# An antibody Fv against a DUF4180 domain-containing protein

The target is a DUF4180 domain-containing protein from the Bacteroidota/Chlorobiota group: MDVSVTIERKEQYLRVIVSGENTLTNVLAYMDEIYKACLTQNVNHVLIEERLTGPNLDTFDVFEVVIKNFGRARTLGLRIAYVDLNADHSKRGLKFAENLAHIRGVNVAVFTDTETANPWLLQDLPGCAA

The starting Fv, numbered sequentially along each chain: VH: QVQLVQSGAEVKKPGESVKVSCKASGYTNTVDILHWVRQAPGQGLEWMGWIDLVEGATQYNEKFKGRVTITADKSTSTAYMELSSLRSEDTAVYYCARELWGLDYWGQGTTVTVSS VL: DIQMTQSPSSLSASVGDRVTITCKASQNVYSWLAWYQQKPGKAPKLLISSASTLQSGVPSRFSGSGSGTDFTLTISSLQPEDFATYFCQQGLLSPYTFGQGTKVEIK

A model of the two together, with the target as the first chain:
Amino acid sequence: MDVSVTIERKEQYLRVIVSGENTLTNVLAYMDEIYKACLTQNVNHVLIEERLTGPNLDTFDVFEVVIKNFGRARTLGLRIAYVDLNADHSKRGLKFAENLAHIRGVNVAVFTDTETANPWLLQDLPGCAA
Amino acid sequence: QVQLVQSGAEVKKPGESVKVSCKASGYTNTVDILHWVRQAPGQGLEWMGWIDLVEGATQYNEKFKGRVTITADKSTSTAYMELSSLRSEDTAVYYCARELWGLDYWGQGTTVTVSS
Amino acid sequence: DIQMTQSPSSLSASVGDRVTITCKASQNVYSWLAWYQQKPGKAPKLLISSASTLQSGVPSRFSGSGSGTDFTLTISSLQPEDFATYFCQQGLLSPYTFGQGTKVEIK
Repeated sequence: MDVSVTIERKEQYLRVIVSGENTLTNVLAYMDEIYKACLTQNVNHVLIEERLTGPNLDTFDVFEVVIKNFGRARTLGLRIAYVDLNADHSKRGLKFAENLAHIRGVNVAVFTDTETANPWLLQDLPGCAA
Repeated sequence: QVQLVQSGAEVKKPGESVKVSCKASGYTNTVDILHWVRQAPGQGLEWMGWIDLVEGATQYNEKFKGRVTITADKSTSTAYMELSSLRSEDTAVYYCARELWGLDYWGQGTTVTVSS
Repeated sequence: DIQMTQSPSSLSASVGDRVTITCKASQNVYSWLAWYQQKPGKAPKLLISSASTLQSGVPSRFSGSGSGTDFTLTISSLQPEDFATYFCQQGLLSPYTFGQGTKVEIK
């Protein structure tokens, strides 16, 4: 695998740390790993901390990522907090991907830091303080 | 449940075109991506292309060199595949199939016969 | 294009046998691999997606394994209704190619 994926099971979610080169095939590969982990561990809340190097995927590649993965996300009822930790990446590209996913009924939100991502991810779980 | 119903069998001559329809019914809000796949007699399966019924985007197998056109009518939940400049080797059963997790629902198939 | 090669092209087996069909991709497709069953005169039926995920309603005697370039479909105890042709398909890169098929005949 040309991308490094670390999956930590937390009490009610998976924390996923991804590093490597930002390419279409690496992104598809790590998303496949996340899907398998959600299925085998019966968890549907996912925090993705992405530390990929290189430029943003272009618009066509982003579209490919969304259409290949939205079915899995919907079927498993996933809630996904996606954190892009590459400071050189454009926020507009993240919002484009988020909008494409939302049109397809995927419960995802994009962030640039984990501190804002965690409360959003966990707000629908039992025992979460208002 | 999703049902995919295709148009009836067609007999064509070389050089003509054929347009096959695929109508989705039932839970059609779960039919976003439709693929077209063909199977010549006694042969395997050959992927032709897909269409996104939500945005209208398409992707084609370059083997067909622009002879295939996939379109959709969102108001009727119907997709169409048109294959032009038909040859005898285009004789096949043409299927539409929904993609959600793999190609999980298939139409019944449309037999297209190209005879000289 | 990614070439998908199945082995064997055909096989004969008895009811109750363990049957194994392999699919080899010409390049890494990770787990973007599906298995289909097709009976004569019928449309294909999805058995397995993502290399190992069993489709709802498919009997548990069917299983899939592998990743990368080498994939296996296993029928743990062959039944009379499993007489069919089986196809693999890669879903990573367009064109989304199929293997040539494996015909399973019941003795």

All structures and binding effects described here are computed rather than measured.

## The light-chain loops and the edge of CDR-H1

The first mutation is VL W32Y, in CDR-L1, where the tryptophan lies against target Leu28, Lys68 and Arg72. The variant is predicted to be a much weaker binder than the starting Fv. It cannot be placed reliably on the target, so its contacts are unknown. Perhaps it takes the broad indole to span the leucine and the long basic side chains.

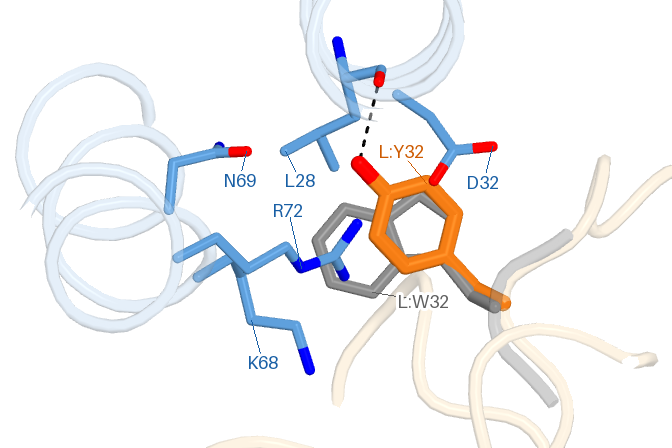
VL W32Y near target Leu28, Lys68 and Arg72, with the old side chain in gray, the new one in orange and target residues in blue. Here and below, any dashes link polar atoms that lie close in one sampled model; some don't hold up in repeat predictions, and the text doesn't count them.

VL T53I changes a CDR-L2 threonine that only grazes target Leu39. Following this mutation, the Fv is expected to bind far more tightly. Isoleucine rests against Leu39 and Lys36, probably covering nonpolar surface that the smaller, polar threonine leaves exposed, and VL Leu92 picks up target Thr25. This variant becomes the template, the best design so far, on which further mutations are made.

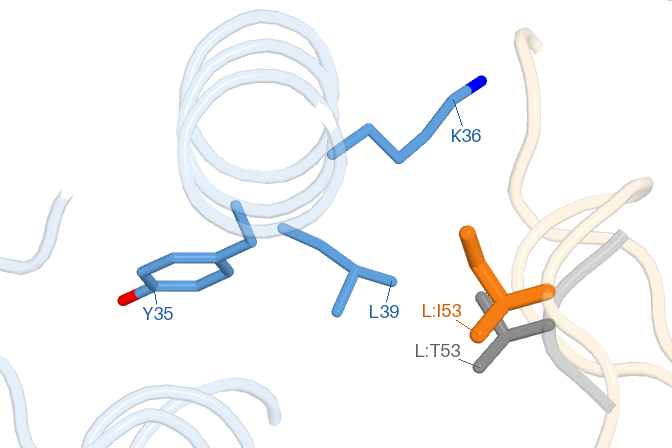
VL T53I with target Tyr35, Lys36 and Leu39.

VH D32I replaces a CDR-H1 aspartate that touches target Phe70 and forms salt bridges with Arg74 and Arg104. The variant shows sharply reduced predicted binding and is dropped. Isoleucine keeps the Phe70 contact but cannot pair with the arginines, the likeliest cause. CDR-L3 also loses its contacts with target Thr25 and its hydrogen bond to Lys68.

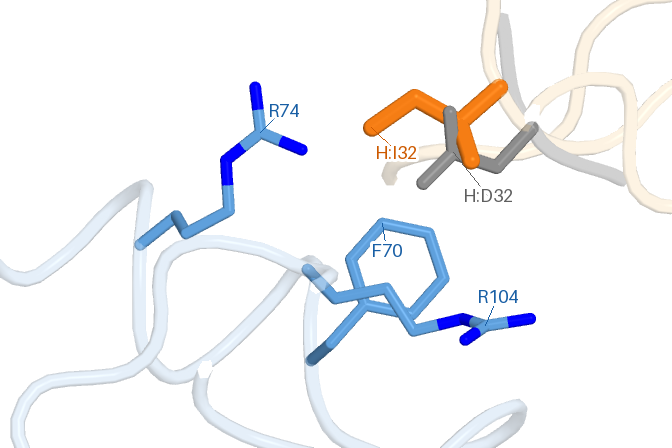
VH D32I with target Phe70, Arg74 and Arg104.

VL L92H alters the CDR-L3 leucine that sits against target Thr25 and Leu28. The variant is computed to be a much weaker binder than the template. No dependable complex emerges, but a polar ring is plausibly a poor substitute in this aliphatic contact.

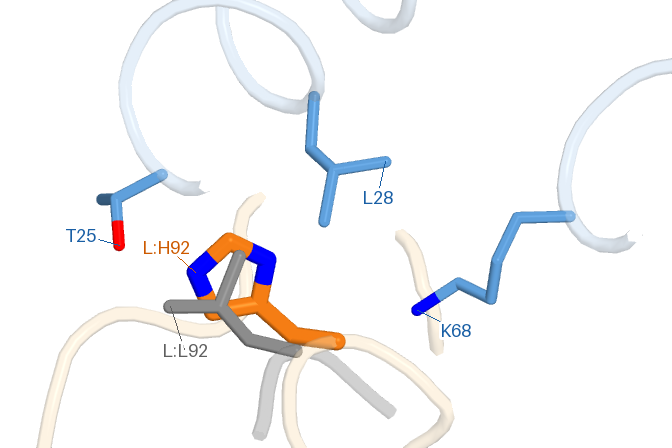
VL L92H with target Thr25, Leu28 and Lys68.

VL S31Y replaces a CDR-L1 serine that hydrogen-bonds to target Lys36. With this mutation, the Fv is predicted to bind far less tightly. Tyrosine lies across target Asp32, Glu33 and Lys36, and VL Ser50 and Ser52 take up hydrogen bonds to the lysine, while VL Leu92 loses Thr25. Despite the added contacts, a bulky residue may disturb the loop's seating against this charged helix.

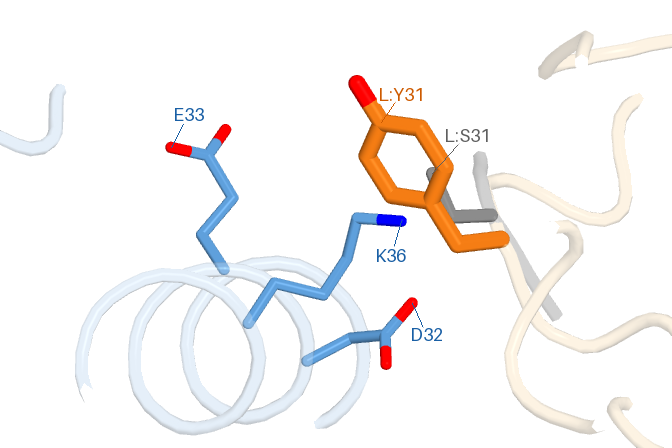
VL S31Y with target Asp32, Glu33 and Lys36.

## CDR-H2 and CDR-L2

VH D52Y changes a CDR-H2 aspartate that touches target Phe63 and makes a salt bridge with Arg104. The variant shows greatly reduced binding in the prediction. Tyrosine contacts Phe63, Ile67 and Arg104 and even hydrogen-bonds to the arginine, but this apparently cannot replace the charge pair. VL Leu92 again loses target Thr25.

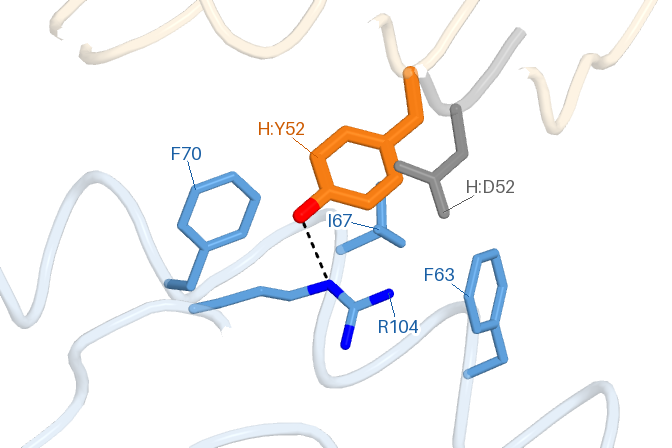
VH D52Y with target Phe63, Ile67 and Arg104.

VL S50H replaces a CDR-L2 serine that hydrogen-bonds to target Asp32 and touches Lys36. This variant is modelled as a far weaker binder than the template. Histidine hydrogen-bonds to target Asp32 and Arg72, but the Lys36 contact goes, as does that between VH Leu100 and target Phe70. The ring may be too large to let the surrounding loops settle.

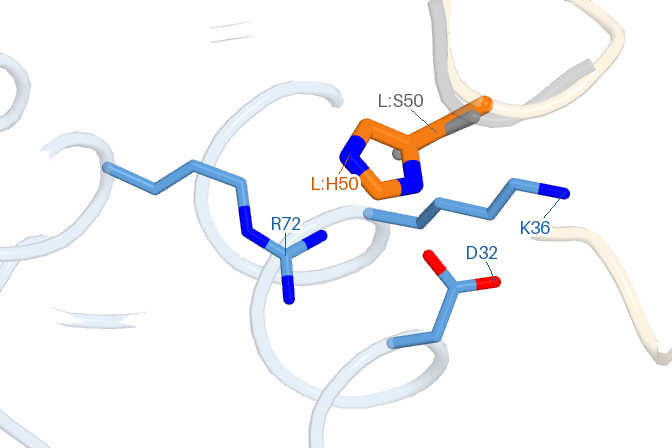
VL S50H with target Asp32, Lys36 and Arg72.

VH D52N returns to the aspartate paired with target Arg104, keeping its shape while removing its charge. Following this mutation, the Fv is expected to bind much less tightly. Its position on the target is uncertain, but alongside the tyrosine result this suggests that the negative charge is what matters.

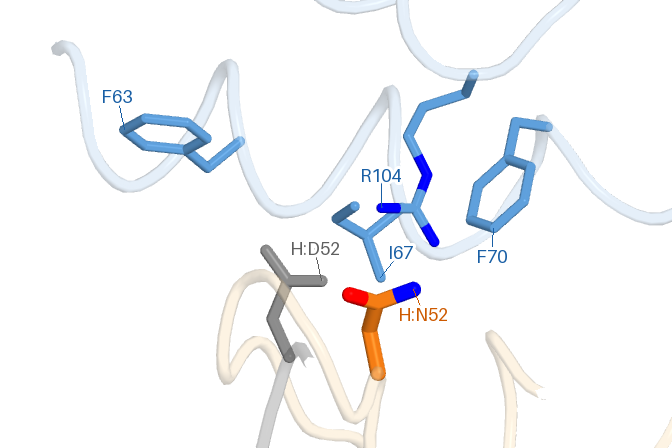
VH D52N with target Phe63, Ile67 and Arg104.

## The tip of CDR-L3

VL L92Y puts an aromatic ring in place of the leucine on target Thr25 and Leu28. The variant shows a large drop in predicted binding. It has no trustworthy docked structure, though as with histidine, a flat ring may fit poorly here.

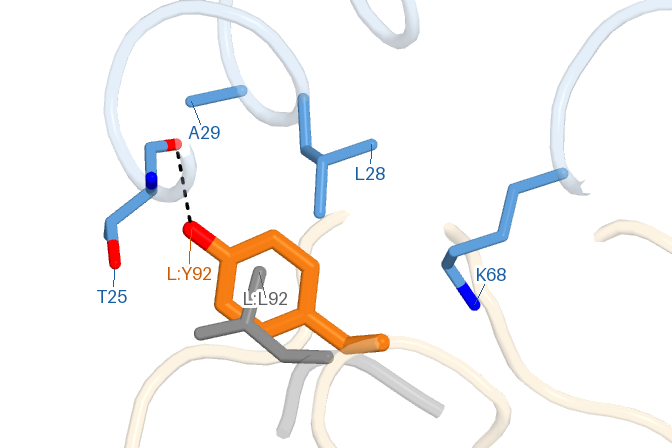
VL L92Y with target Thr25, Leu28 and Ala29.

VL L92V shortens the same leucine, keeping an aliphatic group facing target Thr25 and Leu28. It is predicted to be a much weaker binder than the template. Valine hardly reaches either residue, so greasiness alone seems insufficient. VH Glu99 gains a salt bridge to target Lys68, but VL Tyr96 loses its hydrogen bond to that lysine and VH Leu100 leaves Phe70.

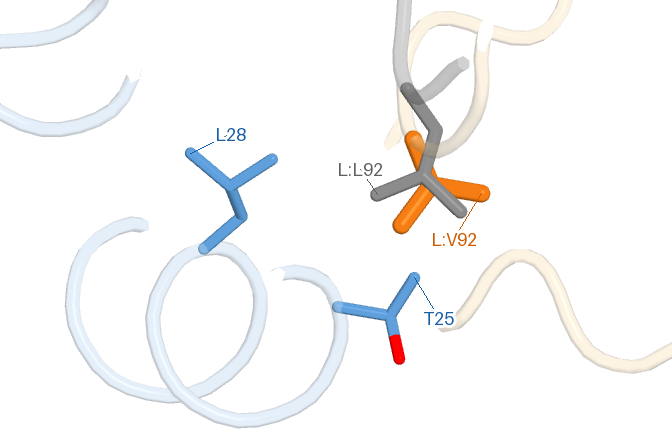
VL L92V with target Thr25 and Leu28.

VL L92T offers target Thr25 and Leu28 a valine-sized residue with a hydroxyl. With it, the Fv is computed to bind far less tightly, and no reliable binding mode is found. Together, the substitutions here suggest that the site needs leucine's reach, shape and nonpolar character.

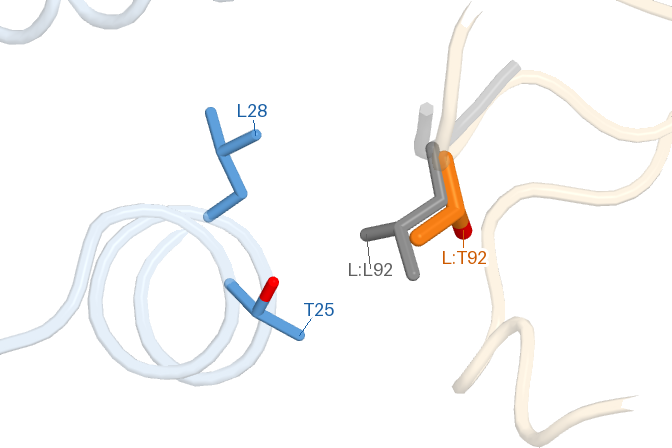
VL L92T with target Thr25 and Leu28.

## CDR-H3 and the surrounding loops

VH L100Q changes a CDR-H3 leucine that lies against target Phe70 and Gly71. The variant shows improved predicted binding and becomes the template, retaining VL T53I. Glutamine only brushes target Gly71, Arg72, Arg74 and Thr75, while VH Trp101 gains Leu39 and VH Asp52 loses Phe63. The contacts give no clear explanation, though an amide may suit these polar surroundings and let the neighbouring tryptophan settle.

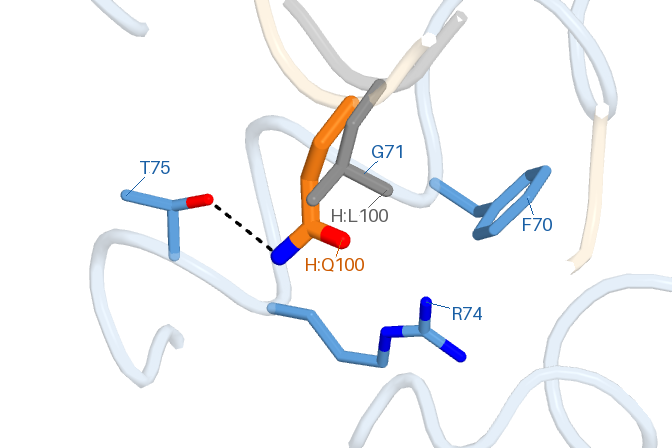
VH L100Q with target Phe70, Gly71, Arg74 and Thr75.

VL Y30G removes the CDR-L1 ring that covers target Ala29. The variant is predicted to be a much weaker binder than the template, and its placement is unreliable. Glycine presumably gives up that packing and may also loosen the loop carrying VL Trp32.

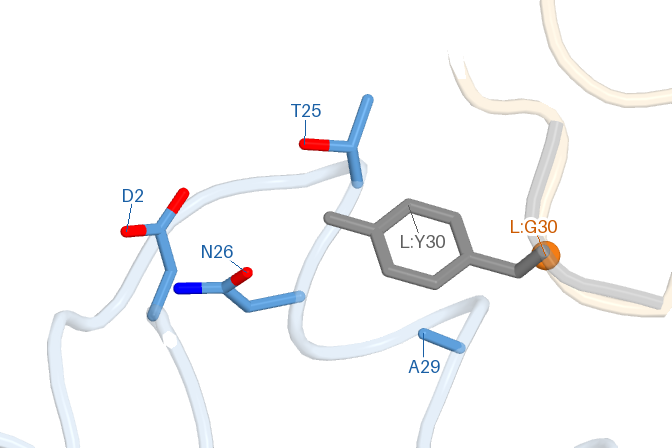
VL Y30G, laid onto the earlier design's pose, with target Thr25, Asn26 and Ala29.

VL S50D changes the serine that, in this template, hydrogen-bonds to target Asp32 and Arg72 and touches Lys36. Following this mutation, the Fv is expected to bind less tightly. Aspartate forms a salt bridge with Arg72 and contacts Tyr35, but VH Asp32 and Ile33 both leave target Phe70, and the salt bridge to Arg74 breaks. As with histidine, a larger residue seems to shift the Fv, and repulsion from target Asp32 may contribute.

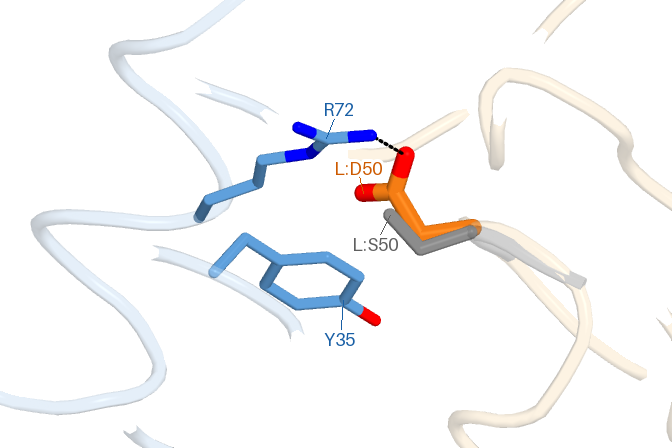
VL S50D with target Tyr35 and Arg72, the old binder laid onto the new pose.

VL Y96W replaces the CDR-L3 tyrosine that hydrogen-bonds to target Glu64 and Lys68. The variant shows strongly reduced computed binding. Tryptophan makes neither bond and only skims Lys68, pointing to the tyrosine hydroxyl as the useful feature. VL Leu92 also loses target Thr25.

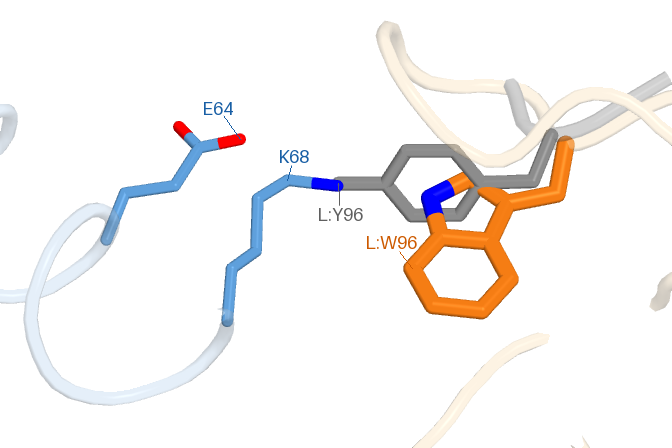
VL Y96W with target Glu64 and Lys68.

VH V54P changes a CDR-H2 valine resting against target Arg104. The variant is predicted to bind about as well as the template, which is kept. Proline has little contact with the arginine, suggesting that this packing contributes little. Alternatively, the changes may offset one another, since VH Asp52 gains target Ile67 while VH Trp101 loses Leu39.

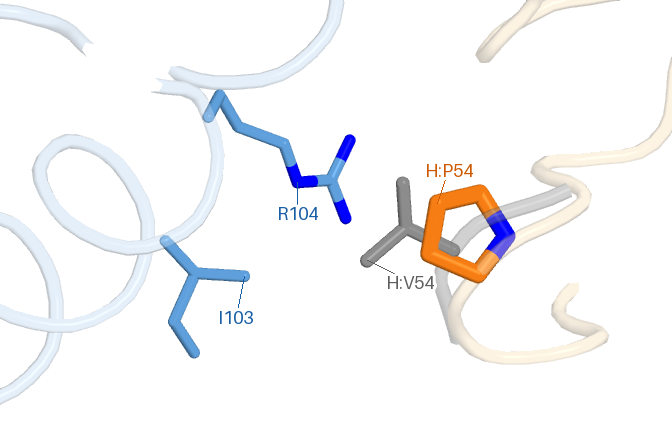
VH V54P with target Ile103 and Arg104.

VL S31R revisits the serine hydrogen-bonded to target Lys36. With this mutation, the Fv is modelled to bind less tightly. Arginine forms a salt bridge with target Glu33 but brings its positive charge close to Lys36. VL Ser50 loses Lys36, VL Leu93 loses Thr25 and VH Trp101 loses Leu39. As with tyrosine, bulk probably unsettles the fit, here compounded by repulsion.

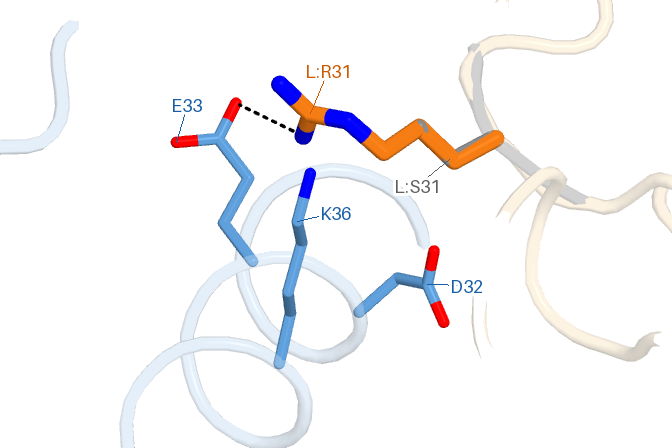
VL S31R with target Asp32, Glu33 and Lys36.

## The interface as a whole

The best design carries VL T53I + VH L100Q. It has a confidently modelled interface and is predicted to bind far better than the starting Fv.

Its sequence is: VH: QVQLVQSGAEVKKPGESVKVSCKASGYTNTVDILHWVRQAPGQGLEWMGWIDLVEGATQYNEKFKGRVTITADKSTSTAYMELSSLRSEDTAVYYCAREQWGLDYWGQGTTVTVSS VL: DIQMTQSPSSLSASVGDRVTITCKASQNVYSWLAWYQQKPGKAPKLLISSASILQSGVPSRFSGSGSGTDFTLTISSLQPEDFATYFCQQGLLSPYTFGQGTKVEIK

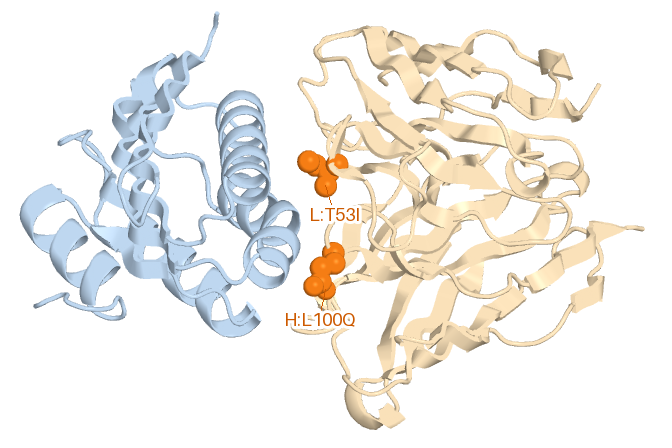
The final complex, with the target in pale blue, the binder in pale orange and the side chains that differ from the start as orange spheres.

The predictions favor a light chain that fits closely along the target helix running from Thr25 to Leu39. That means leucine at VL 92 against Thr25 and Leu28, tyrosine at VL 30 over Ala29, tryptophan at VL 32 spanning Leu28, Lys68 and Arg72, and isoleucine at VL 53 against Lys36 and Leu39. Small hydroxyl side chains suit VL 31 and 50, among the target's charges, and VL Tyr96 supplies the hydroxyl for target Glu64 and Lys68.

On the heavy chain, they favor aspartates at VH 32 and 52, opposite target Arg74 and Arg104, and glutamine over leucine at VH 100, while VH 54 tolerates proline. VH Ile33, Trp50, Ala57 and Trp101 provide nonpolar contacts with target Phe70, Ile67, Phe63 and Leu76, although their importance is untested.

The predictions argue against neutralizing those aspartates, enlarging those serines, reshaping VL Leu92 or replacing the interface aromatics of the light chain. Even a new salt bridge is disfavored when it comes at the expense of the surrounding fit.